Scientist: Which surface does this minibinder cover? Its target is a phasin family protein from Parvibaculum sp.

Target sequence: MNDMPREMFDAFTATATAAANGMKRINTELMDFGKARLETDASAAEAIFGAKSMKDMMALQRDFMVSTMEAYTQEATKLRDMTMEVTNEVMGHLPKPLSL

Starting binder: MSSPSSSGGSSLARLLEEEARLQRARLRALQAIEAIVDSDDDEEEVDERLERLAAEYRRRGQPDQAEVVERVLRRMRERRRASA

Colleague: A largely helical surface rich in methionine, plus a short loop. The binder's first helix lies along target M58, R62, M65, M69, Y72 and A76, while its third reaches M54 and the loop around A51. Structures and outcomes alike are computer predictions, with nothing measured in a lab.

Scientist: Each round starts from the best design so far, the incumbent. How would you describe the impact of E to W at position 34 on binding?

Colleague: Negative, the prediction says. Binder E34, in the first helix, rests against target M58 and forms a salt bridge with R62. With tryptophan, no reliable pose emerges. Losing the charge pair and adding a bulky ring could both contribute. The starting design stays.

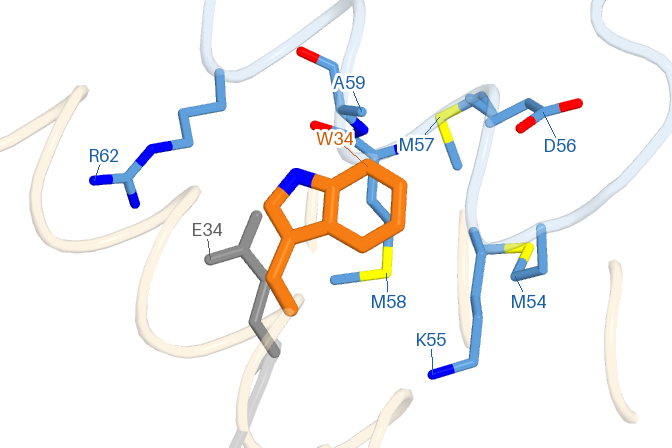
E to W at position 34, laid onto the earlier pose near target M58 and R62, with the old side chain gray, the new one orange and target residues blue. Each close-up shows one of several predicted models, with close polar atoms joined by dashes; some don't hold up in repeat predictions, and the text doesn't count them.

Scientist: Do S to M at position 6, A to L at 13 and A to V at 20 together sacrifice binding strength?

Colleague: Yes, predicted strength falls, so they are dropped. In the first helix, A13 sits against target A76, while S6 grazes target T83 and T87, and A20 grazes M69, Y72 and T73. The variant has no dependable placement. Larger side chains may crowd the interface, but none can be singled out.

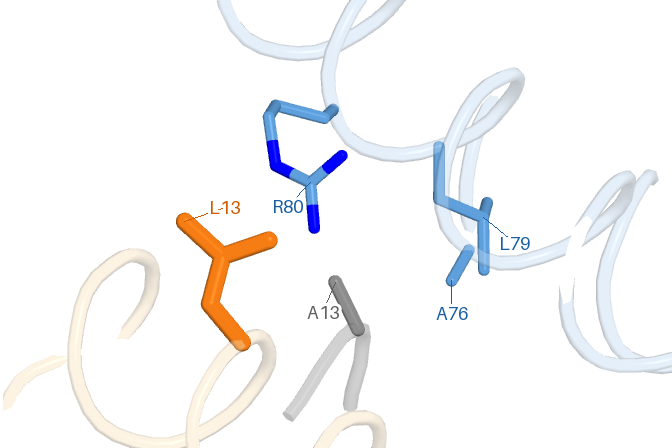
A to L at position 13, with target A76, L79 and R80.

Scientist: Does E to G at position 19 favour binding or disfavour it?

Colleague: Neither, the modelling suggests. Binder E19 leans on target Y72, which glycine only brushes, while binder L27 gains contact with target R62. The glutamate seems dispensable, but the incumbent stands.

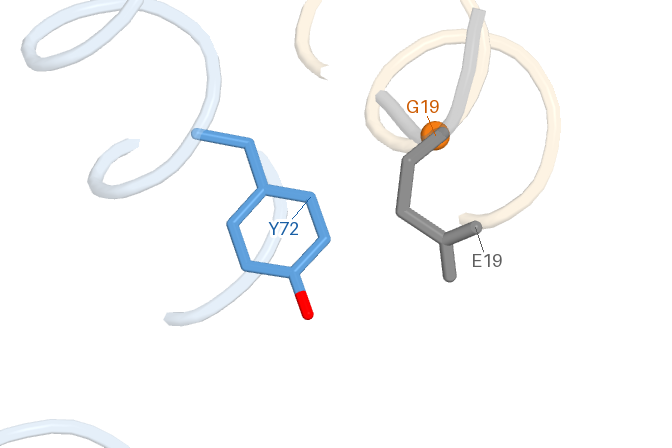
E to G at position 19, with target Y72.

Scientist: Would you expect Q to D at position 31 to destabilise the complex?

Colleague: No, it is predicted to stabilise it. Binder Q31 has no lasting partner, whereas aspartate forms a salt bridge with target R62, one helical turn from binder E34. Binder L27 also gains target M65, and binder L30 loses Q61. A second negative charge beside that arginine plausibly explains the gain. D31 is carried forward.

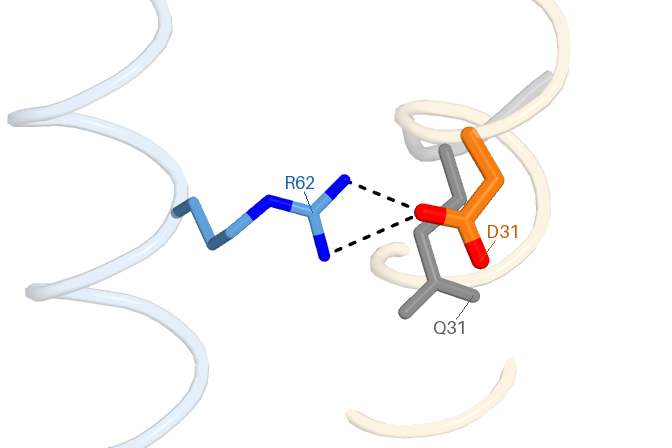
Q to D at position 31, with target R62.

Scientist: Does D to Y at position 31 tend to improve or spoil binding?

Colleague: It is expected to spoil it badly. The salt bridge to target R62 goes, and the binder has no convincing pose. Uncharged glutamine allowed one, so the ring's bulk probably matters as well as the lost charge. D31 stays.

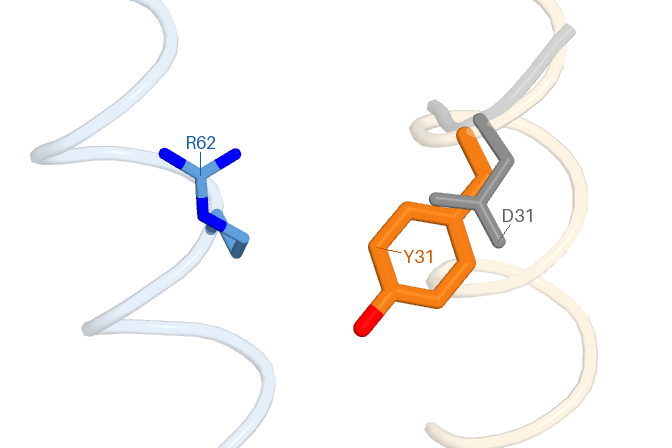
D to Y at position 31, with target R62.

Scientist: What is the impact of L to F at positions 16 and 27, with R to Y at 79?

Colleague: Strongly negative, as modelled. Binder L16 lies against target Y72, E75 and A76, and L27 against target R62, M65, V66 and M69. Binder R79, in the third helix, hydrogen-bonds to the backbone of target A51 and K52. With the rings in place, the pose becomes uncertain. They may not fit, though blame cannot be divided. All are discarded.

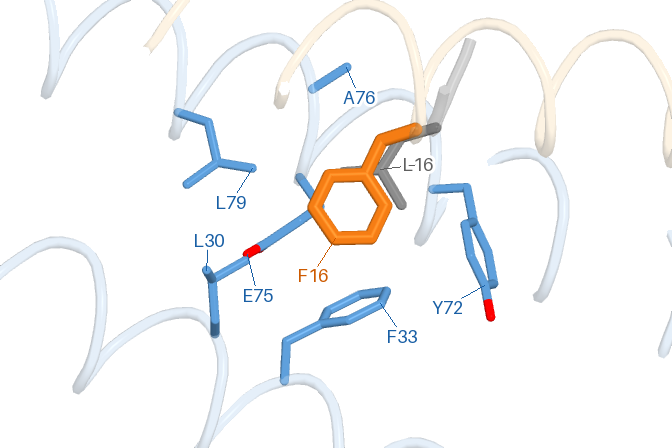
L to F at position 16, with target Y72, E75, A76 and L79.

Scientist: Does P to S at position 4 sacrifice binding strength?

Colleague: No, predicted strength is about the same. Binder P4, near the N terminus, touches target V90; serine has no steady partner, while binder L30 regains target Q61. That outlying proline contact seems to matter little. The incumbent is unchanged.

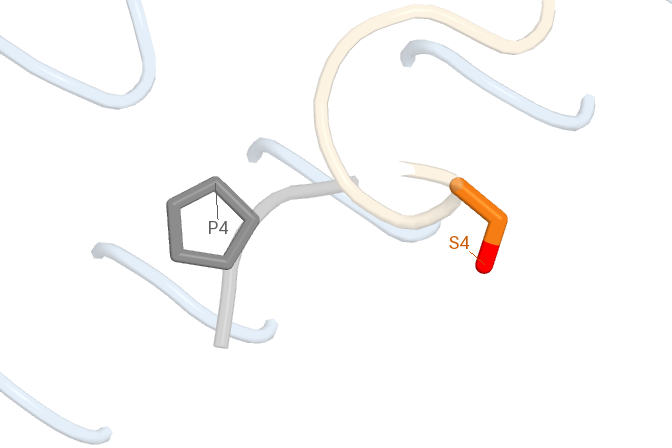
P to S at position 4, with the old binder laid onto the new pose and no target residue close enough to draw.

Scientist: Does S to P at position 3 favour binding or disfavour it?

Colleague: Neither, by the prediction. Serine and proline both lack a regular partner here, which may explain it. Binder V37 loses target M58 without evident cost. The swap is not kept.

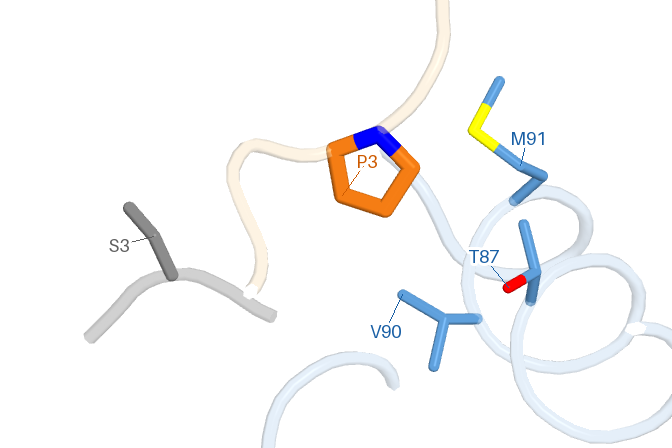
S to P at position 3, with the old binder laid onto the new pose, near target T87, V90 and M91.

Scientist: Would L to A at position 16, R to N at 75 and E to R at 78 destabilise the complex?

Colleague: No, the modelled complex is more stable. Binder A16 keeps target A76 but gives up Y72 and E75. In the third helix, N75 keeps target M57 but releases F49, and R78 now lies against F49, where glutamate had no steady contact. Binder L30 also picks up target Q61. Arginine's long side chain can suit an aromatic ring, but no swap is isolated. All three enter the incumbent.

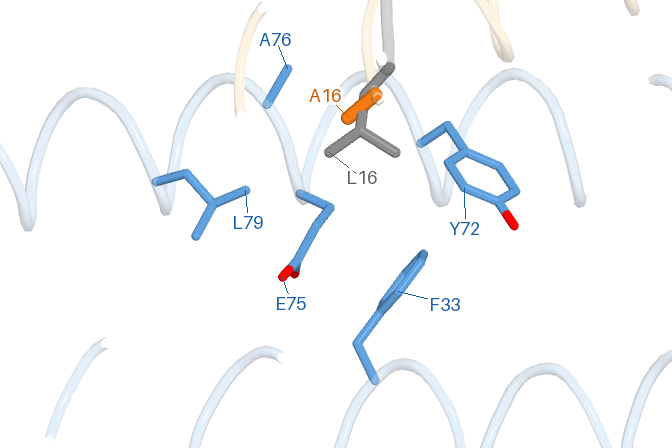
L to A at position 16, with target Y72, E75 and A76.

Scientist: Do S to F at position 5, Q to I at 23 and M to L at 76 improve or spoil binding?

Colleague: They are predicted to spoil it, and are dropped. Binder S5 only skims target T83, whereas F5 meets M23 and V86. Binder I23 adds target M65 and Y72 to glutamine's T68 and M69, and L76 keeps target M54. Binder R78 gains a hydrogen bond to the target F49 backbone, while L27 loses target R62. These mostly richer contacts don't explain the decline.

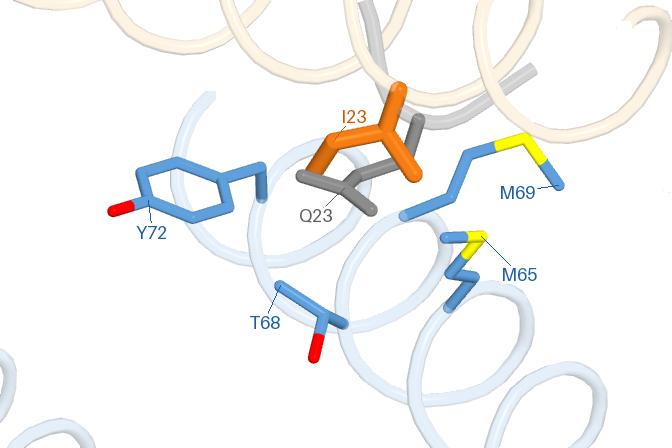
Q to I at position 23, with target M65, T68, M69 and Y72.

Scientist: How would you describe the impact of L to Y at position 27, L to D at 30 and V to T at 72?

Colleague: Very negative, in the prediction. Binder L27 spans target R62, M65, V66 and M69; binder L30 covers target M58, Q61 and R62; and binder V72 meets target M54 and M57. The variant finds no credible pose. Polar groups probably suit this greasy patch poorly, although the swaps cannot be separated. The incumbent holds.

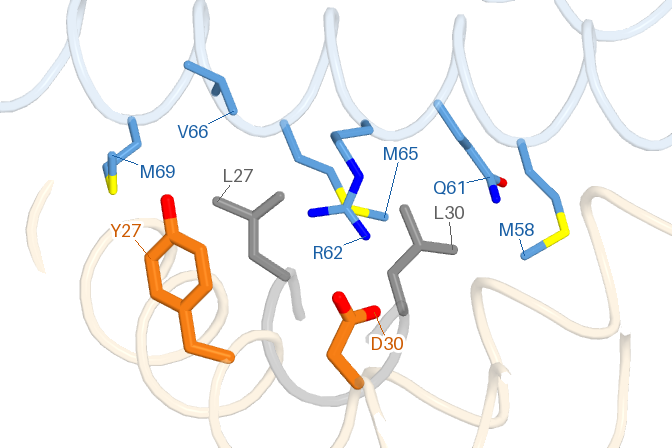
L to D at position 30 and L to Y at 27, laid onto the earlier pose near target M58, R62, M65 and M69.

Scientist: Does R to Y at position 26 sacrifice binding strength?

Colleague: Yes, predicted strength drops sharply. Binder R26 lies against target M65, and with tyrosine the placement is unreliable. Perhaps a flexible chain fits where a rigid ring cannot, or the charge matters; the contacts don't settle it. R26 stays.

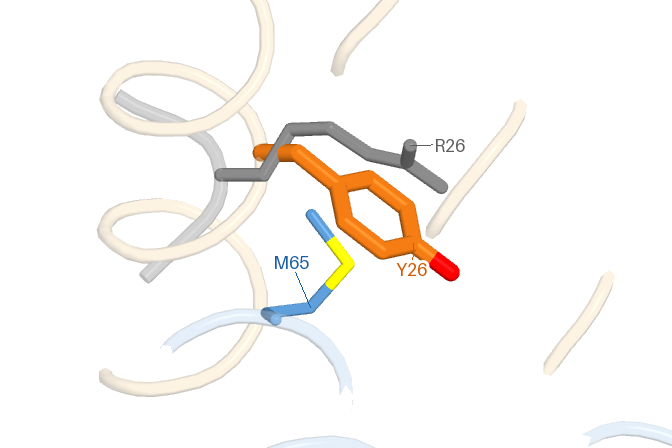
R to Y at position 26, with target M65.

Scientist: Does R to I at position 79 favour binding or disfavour it?

Colleague: The prediction favours it. Binder R79 hydrogen-bonds to the target A51 backbone; isoleucine instead nestles against S53, M54 and M57. Binder R78 gains hydrogen bonds to the backbone of target I48 and F49, and binder R80 reaches target M54, though L27 loses target R62. A branched hydrophobic side chain seems to suit those methionines, with its neighbour taking over the backbone bonding. I79 is kept.

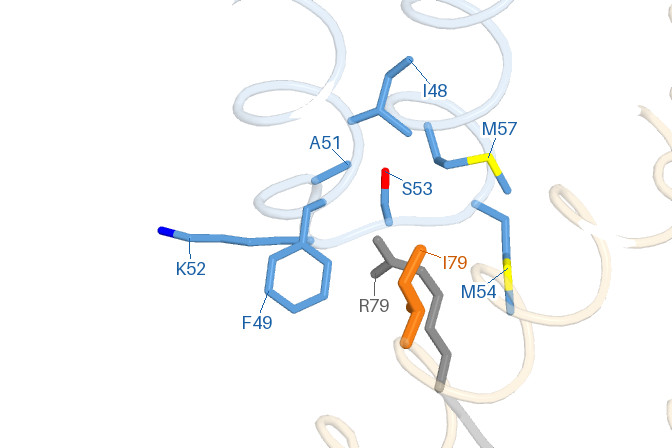
R to I at position 79, with target I48, F49, A51, S53, M54 and M57.

Scientist: Would G to Q at position 9, E to L at 19 and V to M at 68 destabilise the complex?

Colleague: Yes, a large loss of stability is predicted. Binder Q9 presses on target T83, which glycine hardly reaches. Binder L19 still meets target Y72, and M68 still meets target M65. Those contacts leave the loss unexplained, and glycine's harmlessness at 19 doesn't clear leucine. None is retained.

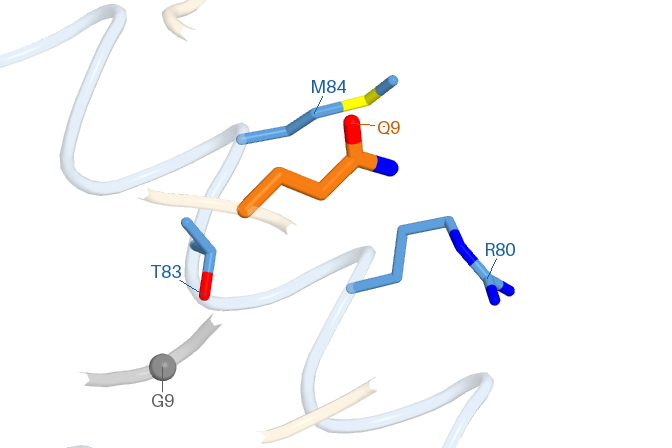
G to Q at position 9, with the old binder laid onto the new pose, near target R80, T83 and M84.

Scientist: Do P to L at position 4, L to A at 12 and M to H at 76 improve or spoil binding?

Colleague: They are expected to improve it. Position 4 has no steady partner before or after, binder A12 keeps target L30, and binder H76 keeps target M54. Elsewhere, binder S2 gains target V90, L27 regains target R62, and V37 reaches target M54. Binder A13 loses target R80, and binder R80 loses target M54. The binder may settle differently, but no single swap earns the credit. This becomes the incumbent.

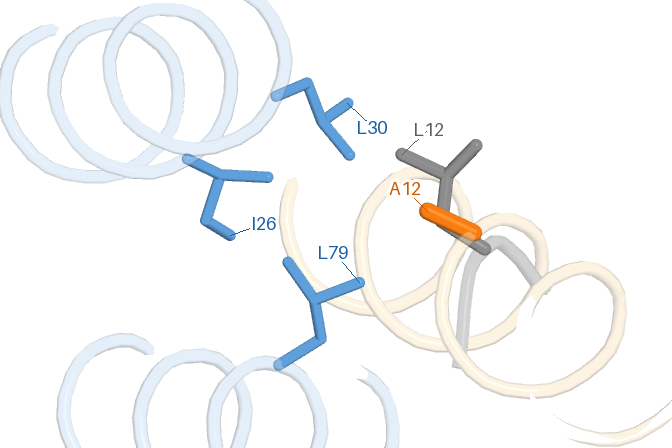
L to A at position 12, with target I26, L30 and L79.

Scientist: What is the impact of R to T at position 71?

Colleague: Negligible, as computed. Either side chain merely brushes target Q61 from the third helix, so the position seems peripheral. Binder I79 adds target K52, but the incumbent remains.

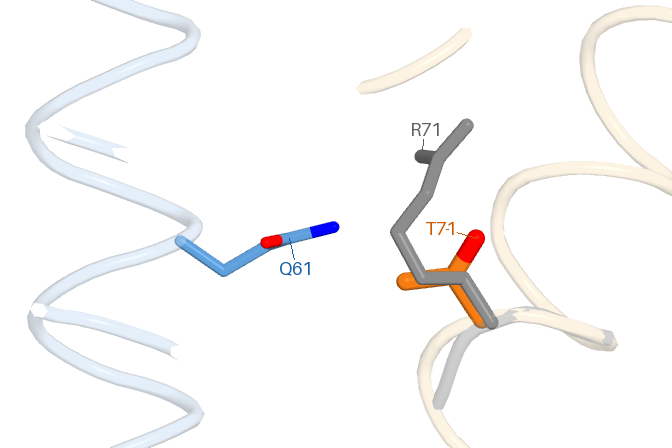
R to T at position 71, with target Q61.

Scientist: Does S to T at position 7 sacrifice binding strength?

Colleague: No, predicted strength is preserved. Neither residue engages the target steadily, so an extra methyl probably changes little. Binder M1 gains target A16, and L27 loses target R62. The swap is left out.

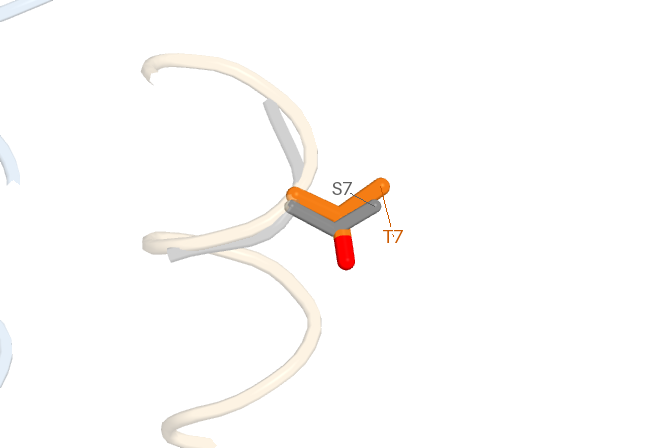
S to T at position 7, with no target residue close enough to draw.

Scientist: Which design comes out best overall?

Colleague: The incumbent from round fifteen, carrying L4, A12, A16, D31, N75, H76, R78 and I79. It is predicted to bind far better than the start, with a confidently modelled interface.

Final binder: MSSLSSSGGSSAARLAEEEARLQRARLRALDAIEAIVDSDDDEEEVDERLERLAAEYRRRGQPDQAEVVERVLRNHRRIRRASA

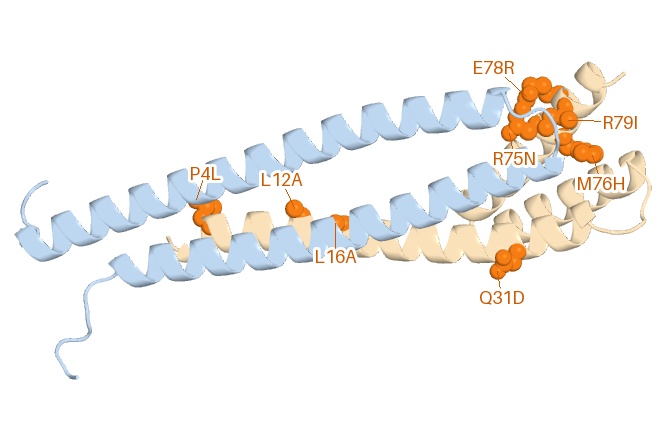
The whole final complex, with the target pale blue, the binder pale orange and side chains that differ from the start as orange spheres.

Scientist: So what does this target want from a binder?

Colleague: The predictions favour acidic side chains at binder positions 31 and 34, facing target R62, and aliphatic cover for the target's methionines. Isoleucine at 79 has direct support, while binder L27, L30, I33, V37, V68 and V72 line that surface without being tested singly. The best design also pairs binder E17 with target R80, lays R26 against target M65, and uses R78 to bond the backbone of target I48 and F49. Alanine suffices at 12 and 16, alongside the accompanying swaps.

The predictions disfavour aromatic rings at binder positions 26, 31 and 34. With less certainty, they warn against enlarging 13 and 20 or making the hydrophobic centre polar. Modest changes near the N terminus or at 71 appear to offer little, and extra contacts alone don't guarantee better predicted binding.